# Nanobody design against a gamma-glutamylcyclotransferase AIG2-like protein

The target was a gamma-glutamylcyclotransferase AIG2-like domain-containing protein from an Acidobacteriota bacterium.

Target sequence: MPCAHRHTRSPPRTYPGHRRPRNPRAQAWREPELGCDAVRKNRGTPVGRDKVGPRRERLFVYGTLRRGFALHPLLRKLAVRYVGRGKIQGHLYDLGRFPGAVPSSSPQNKITGEVYELSNPDKQLEELDRAEEYHREQPRNSLFVRRLSLVRLENGRRFKAWVYFLPRRPSKARPIHDGDYAKTHPRRF

Starting nanobody, numbered sequentially like the target: QVQLVESGGGSVQAGGSLRLSCAASGQISGLFAVGWFRQAPGKEREGVAALNLVFGDPYYADSVKGRFTVSLDNAKNTVYLQMNSLKPEDTALYYCAASLKFVRDFRKPSAYDYWGQGTQVTVSA

Predicted complex (target, then binder):
């Protein structure tokens, strides 16, 4: 069933927040604020419905949100849909209890991860932002920031997805030179 | 388990300097922040300075900005608080604290999971 539109999204919703001492934390780059690019036009009805379904946004995860790691249950709770494995450009660092990525313009620096489709991006991203300690009004005082990056799937598809990046290079962290957190860290608890 | 041991306290005259040390040991690889607190008799414990261990950012209470400097010696796993231009109102028991969590407000004691025993600083007029 072909979809007539290519980019739609839904609003976020409030997330109950995490208080677990063991959960990883996130802080991100300074980026322009990004809203959900909603929507689509539909003739005869002011707002869309229907034969043009809402545009779905995507999330690329490279660390503890990946399958088999500590925060993956959050993605299951949010009911996101797995799309595939892929790569983005960036540098990956080991921060001890979780990794963090820094953007890179260099094509040699790639990060391996998983892509998920967001059915209700505004609500789902609000909960993810909270878990990743992304505070949009204070990006300098955030563990991660969220921005769009080009993802290349293993099947050759290319598109932009949301990624949680460190807001700046960490001062003492080990690089993960091959860019794949799962190759250096065991899955499952 | 993380252990924090402060040292370097003592008595000085107003205008003098002291350097406090906070030596960390144990499972320290997961620490996000180290903070310095002080408590004078009859007062609440207050946050003085902190160092974000992920990005290296220092934070200071307004009452100490420009006089105090926090720093890290990575090789010794030791955080320092250099205190210059000391005033009698800086007299307090100084504590080192460390957090396993991201710290948004360095002044809140509840953000910190581990505490040292404290070291006394006395500044005479």
């Amino acid at each position: 069933m072909p979809c007539a539109h290519r980019h739609t999204r839904s609003p976020p919703r409030t997330y109950p927040g995490h208080r677990r001492p063991r959960n990883p934390r996130a802080q991100a780059w300074r980026e322009p604020e990004l809203g959900c690019d909603a929507v689509r036009k539909n003739r005869g009805t002011p707002v869309g419905r229907d034969k043009v379904g809402p545009r779905r946004e995507r999330l690329f995860v490279y660390g503890t949100l990946r399958r088999g790691f500590a925060l993956h249950p959050l993605l299951r709770k949010l009911a996101v849909r797995y799309v595939g494995r892929g790569k983005i450009q960036g540098h990956l660092y080991d921060l001890g209890r979780f990794p963090g990525a820094v953007p890179s313009s260099s094509p040699q620096n790639k990060i391996t991860g998983e892509v998920y489709e967001l059915s209700n991006p505004d609500k789902q991203l609000e909960e993810l932002d909270r878990a990743e300690e992304y505070h949009r009004e204070q990006p300098r005082n955030s563990l991660f920031v969220r921005r769009l990056s080009l993802v290349r799937l293993e099947n050759g598809r290319r598109f932009k997805a949301w990624v949680y990046f460190l807001p700046r290079r960490p001062s003492k962290a080990r690089p993960i030179h091959d860019g794949d957190y799962a190759k250096t860290h065991p899955r499952r608890f | 388990q993380v252990q924090l041991v402060e040292s370097g306290g003592g008595s000085v005259q107003a205008g003098g300097s002291l350097r406090l040390s906070c030596a960390a040991s144990g499972q320290i690889s997961g620490l996000f922040a180290v903070g310095w607190f002080r408590q004078a008799p009859g007062k609440e414990r207050e946050g003085v300075a902190a160092l974000n261990l992920v990005f290296g950012d220092p934070y200071y209470a307004d009452s100490v900005k420009g006089r105090f400097t926090v720093s890290l010696d990575n090789a010794k796993n030791t955080v320092y608080l250099q205190m210059n231009s000391l005033k009698p109102e800086d007299t307090a028991l100084y504590y080192c604290a460390a957090s396993l969590k991201f710290v948004r407000d360095f002044r809140k004691p509840s953000a910190y999971d581990y505490w040292g025993q404290g070291t006394q600083v006395t500044v005479s007029a």

All structures and binding outcomes here came from computational prediction rather than measurement.

## Positions in CDR2 and CDR3

The predicted effect of P58Y, in CDR2, was neutral for binding. The pose shifted, but neither proline nor tyrosine made lasting contact with the target, so the larger ring apparently had nothing to rest against. The starting nanobody was retained.

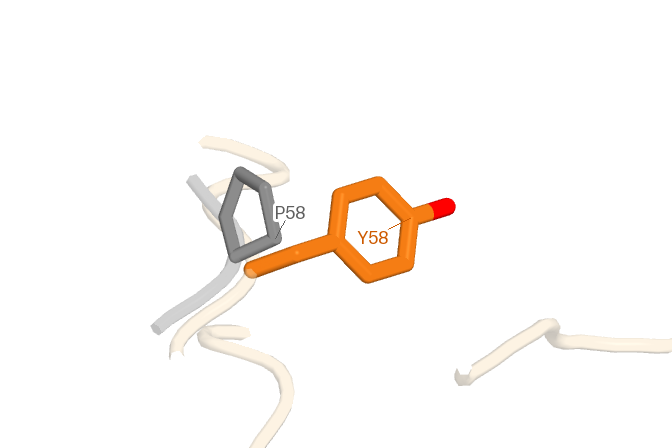
P58Y, with no target residue near enough to draw; close-ups show the old side chain in gray, the new one in orange and target residues in blue. Dashes in these pictures mark polar contacts in a single prediction; a bond that most other predictions lack is treated as absent in the text.

Following F106P, in CDR3, the modelled complex was more stable, and this variant became the best design so far. Neither residue touched the target steadily, but the pose moved and binder R104 gained a backbone hydrogen bond to target N141. Proline restricts backbone motion and may have helped by shaping the loop.

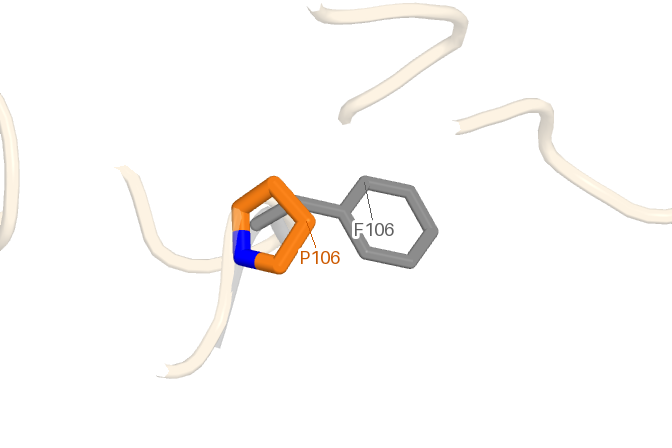
F106P, with no target residue within drawing range.

The D57E variant, modelled with the target, seemed no different as a binder and was not kept. Aspartate at this CDR2 position formed a salt bridge with target R168. In a shifted pose, the longer glutamate kept that bridge and also lay against the arginine, suggesting that either acid could serve.

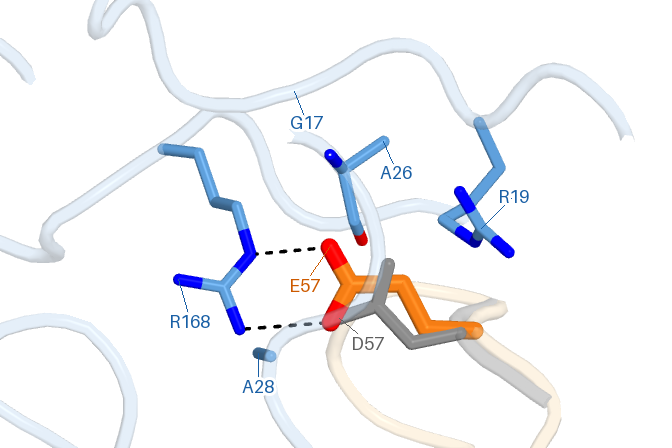
D57E, with the old binder laid onto the new pose, and target G17, R19, A26, A28 and R168.

## CDR1 and the target's F98 and L143

The F32D mutation diminished predicted binding and was dropped. The CDR1 phenylalanine had rested on target F98 and L143. Aspartate gave up both for a salt bridge with target R97, while the pose moved and binder G30 gained a backbone hydrogen bond to the same arginine. These polar bonds probably could not repay the loss of hydrophobic packing.

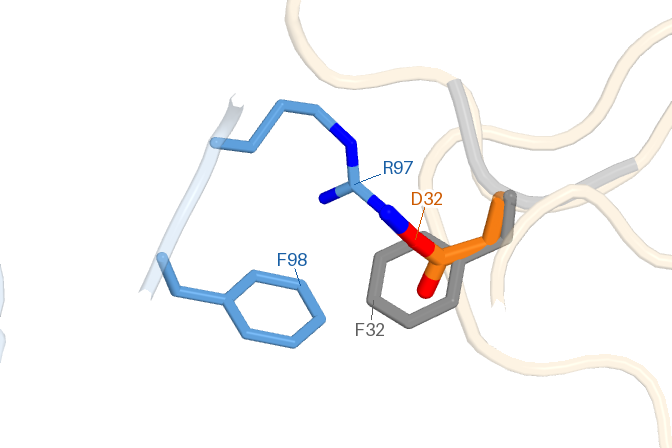
F32D beside target R97 and F98, with the old binder superposed on the new pose.

## CDR2 near the target's S171

When the binder carried G56R, its predicted affinity fell sharply, and the mutation was discarded. The glycine had only grazed target S171. With arginine, the model could not place the binder reliably, so there were no new contacts to interpret. Crowding, or repulsion from nearby target K172, was a possible cause.

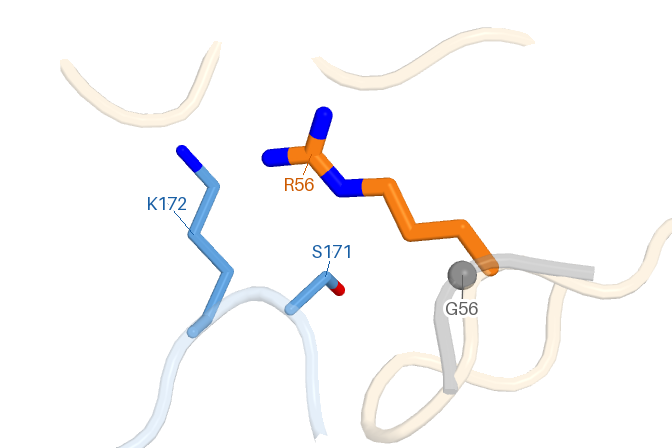
G56R with target S171 and K172.

With G56F, the binder was predicted to grip the target far worse, and glycine stayed. The phenylalanine reached target K172, but the pose shifted. Binder V54 lost its hydrogen bonding to target S171, including the link between their backbones, and binder F32 came off target L143. Since an uncharged residue also fared badly, the likelier explanation was that this turn needed glycine's small size or backbone freedom.

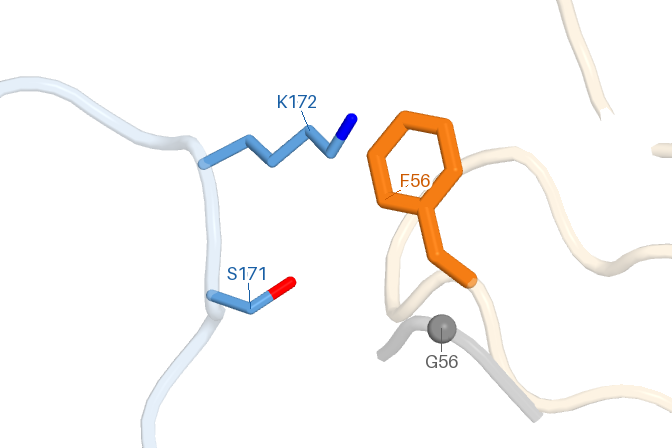
G56F with target S171 and K172.

## CDR1 and CDR3 around the target's R97 and F98

The computed effect of F32M and L100I together was favorable for binding, making this variant the best design so far. Methionine preserved the packing on target F98 and L143, consistent with a need for a nonpolar side chain there. In CDR3, L100 had made a backbone hydrogen bond to target R97, whereas isoleucine only brushed it. The contacts did not explain the gain, and neither mutation was tested alone.

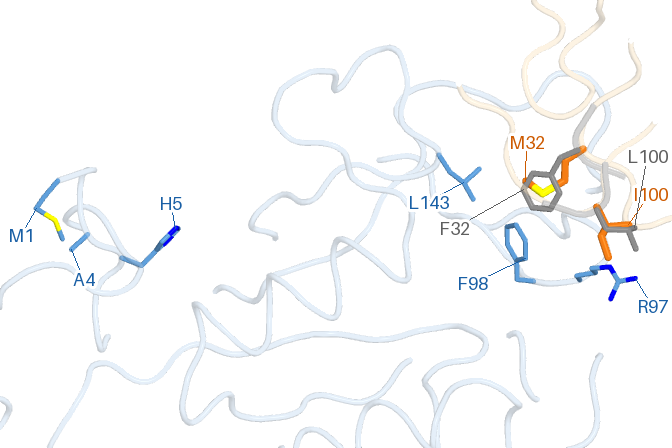
F32M and L100I with target M1, A4, H5, R97, F98 and L143.

## CDR2 and its neighboring loops

Following P58Y, now added to F106P, F32M and L100I, the predicted complex was more stable, and this became the best design so far. Proline had made no lasting contact. In a shifted pose, tyrosine lay against target Y15, P16 and R30, and its backbone hydrogen-bonded to that of R30. Binder D57 gained packing on target E31, and binder Y59 on target A28 and W29.

A broad aromatic ring is well suited to lying against other rings and the long side chain of arginine. Because the same mutation had been neutral in the starting nanobody, the intervening changes probably made this arrangement accessible.

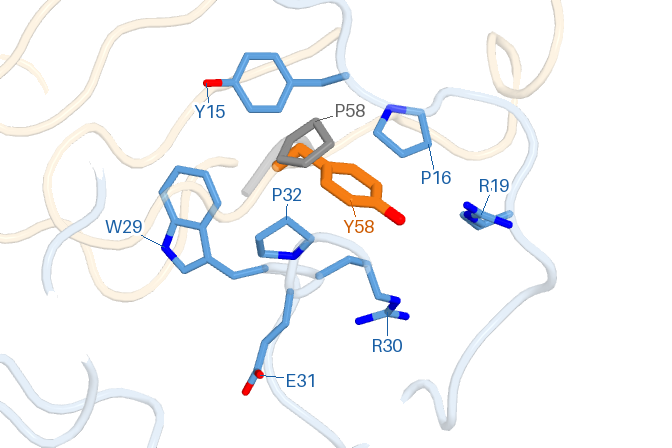
P58Y, with the old binder laid onto the new pose, among target Y15, P16, R19, W29, R30, E31 and P32.

The L51F variant appeared in the model to bind about equally well and was not carried forward. Leucine at this CDR2 position had packed against target Y15, while phenylalanine made only glancing contact with target W29. The leucine's contact therefore seemed dispensable.

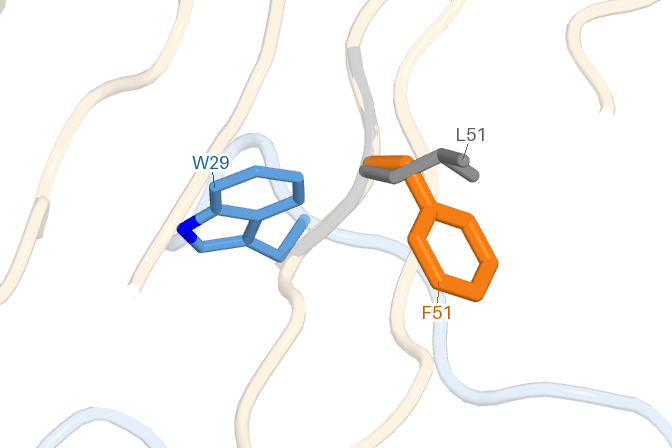
L51F near target W29, with the old binder superposed on the new pose.

Combining L51F with V103W greatly diminished predicted binding, and the pair was dropped. In CDR3, V103 had packed on target W29 and made a backbone hydrogen bond to it. Neither new residue held any steady contact. The pose moved, and binder A50, N52 and D57 all lost W29, although binder R104 gained a hydrogen bond to target H135.

As L51F alone had been neutral, the damage pointed to V103W, at least in this combination. Tryptophan was probably too bulky to share the space that the binder formed around target W29.

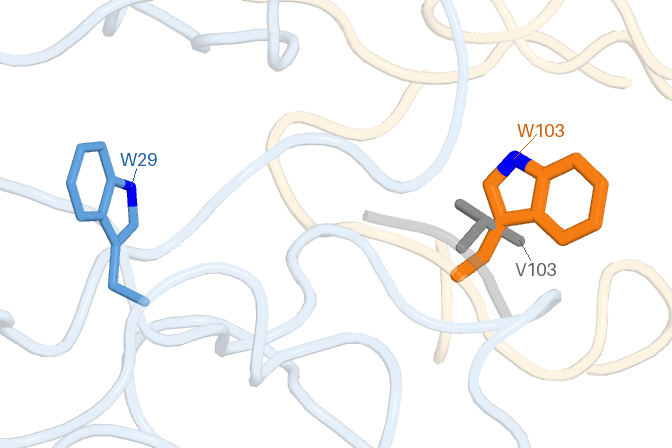
V103W with target W29.

When the binder carried L51N and G56H, its expected affinity fell, and neither was kept. Asparagine exchanged the packing on target Y15 for a slight touch on target W29. Histidine leaned on target K172, where glycine had only skimmed target Y15, P32 and S171. The backbone bond from binder V54 to target S171 disappeared, as did a salt bridge from binder R104 to target E137. The resemblance to G56F cast suspicion on the histidine, but the two mutations were not separated.

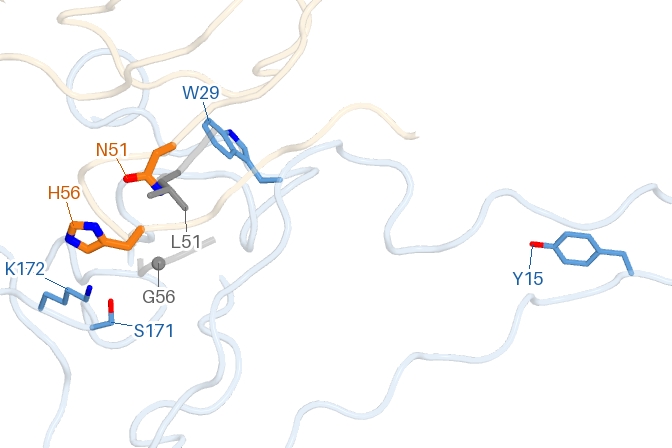
G56H and L51N with target Y15, W29, S171 and K172.

With L53Y, the modelled grip on the target was about the same, so leucine remained. This CDR2 residue had made a backbone hydrogen bond to target S171, while tyrosine had only marginal contact with target S171 and K172. That bond apparently mattered little, and the ring found no substantial packing.

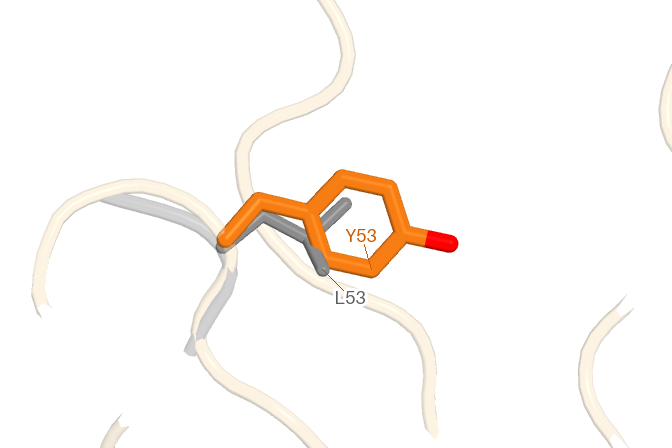
L53Y, with no target residue close enough to show.

The predicted effect of L51W was neutral for binding, and it was not adopted. Like phenylalanine, tryptophan lost the leucine's contact with target Y15 and just reached target W29. The salt bridge between binder R104 and target E137 also went, without evident cost, which suggested that it was not essential.

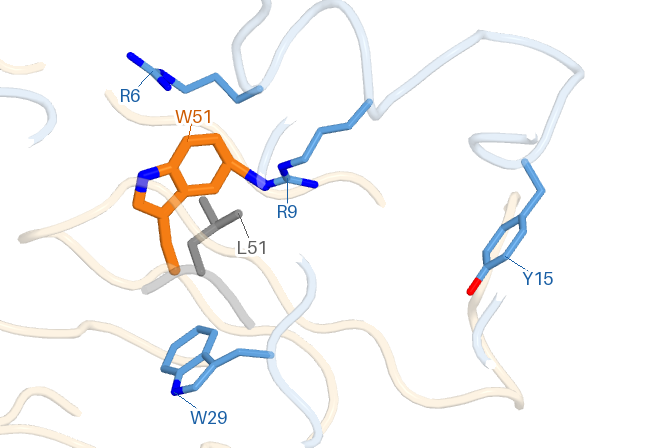
L51W with target R6, R9, Y15 and W29.

## CDR1 beside the target's G96, with positions in CDR2

Following G30Y and Y59S, the computed complex was less stable, and both were set aside. In CDR1, tyrosine packed on target G96 and R97, which glycine had hardly reached. In CDR2, serine lost Y59's contacts with target A28 and W29. The pose shifted and binder R104 gained a hydrogen bond to target H135, but binder A50, N52 and D57 again left target W29. Losing the packing around W29 plausibly outweighed the gains, though either mutation could have caused it.

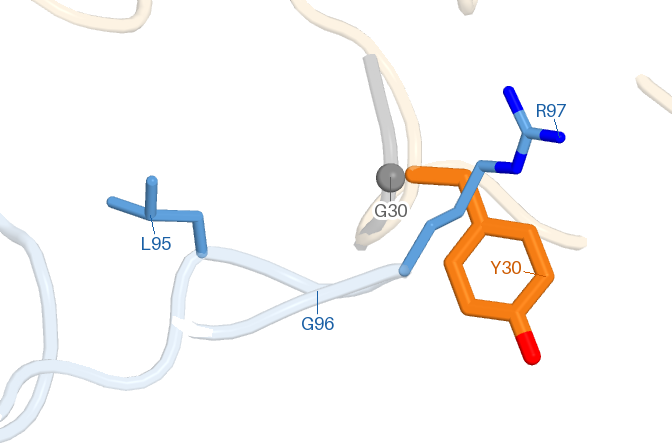
G30Y with target L95, G96 and R97.

The S29G variant was, in the model, seemingly no different as a binder and was not retained. Both serine and glycine sat at the fringe of target L95 and G96, so this CDR1 side chain appeared to contribute little.

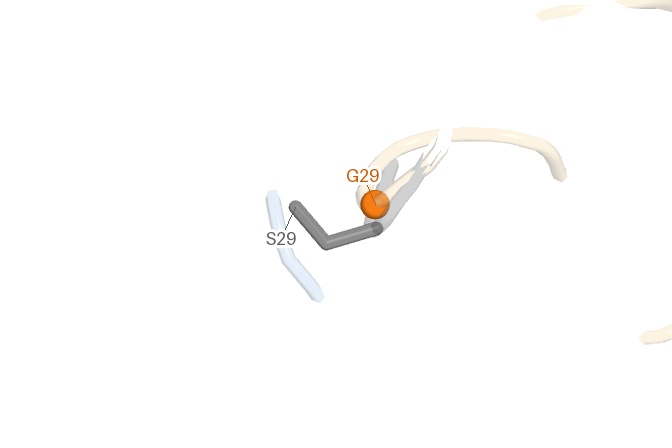
S29G, with no target residue near enough to draw.

The G30P and F55L pair greatly diminished predicted binding and was discarded. Proline turned a faint contact with target R97 into packing. In CDR2, leucine kept F55's contacts with target P167 and R168 but no longer reached target L166. Binder R104 lost its salt bridge to target E137, and binder R107 came away from target A28. A constrained CDR1 backbone, the smaller side chain at 55, or both could have been responsible.

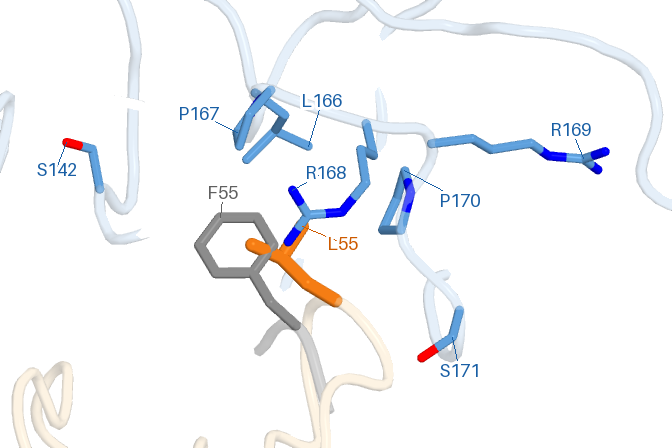
F55L with target S142, L166, P167, R168, R169, P170 and S171.

## The resulting design and the target's preferences

The best design overall carried F32M, P58Y, L100I and F106P. It was predicted to bind far better than the starting nanobody, with a confidently modelled interface.

Its sequence: QVQLVESGGGSVQAGGSLRLSCAASGQISGLMAVGWFRQAPGKEREGVAALNLVFGDYYYADSVKGRFTVSLDNAKNTVYLQMNSLKPEDTALYYCAASIKFVRDPRKPSAYDYWGQGTQVTVSA

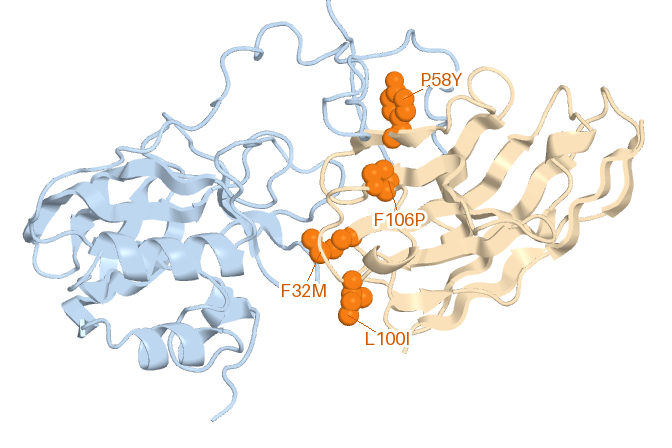
The whole final complex, with the target in pale blue, the binder in pale orange and side chains that differ from the start as orange spheres.

The predictions favored a binder that enclosed target W29. Binder A33, A50, N52, D57, Y59, V103 and P106 all packed on it, and both variants that stripped away several of these contacts were predicted to bind worse. This argued for a compact side chain at 103, proline at 106 and an aromatic at 59. Alongside them, tyrosine at 58 covered target Y15, P16 and R30, while the backbones of framework residues V70 and L72 paired with target Y15 and R13.

Elsewhere, the models favored a nonpolar residue at binder position 32 for target F98 and L143, an acid at 57 for target R168, and glycine at 56, next to the backbone bond from binder V54 to target S171. Binder F55 covered target L166 to R168, I100 lay on target R97, F102 on target E133 and N141 to L143, and R104 reached target H135, E137, Q138 and N141. The need for those four particular side chains was not tested in isolation.

Binder positions 29, 51 and 53 tolerated the single mutations tried, without predicted gain. The predictions argued for avoiding bulk at 56 and probably 103, an acid at 32, and new contacts at the edge of the interface that came at the expense of packing around target W29.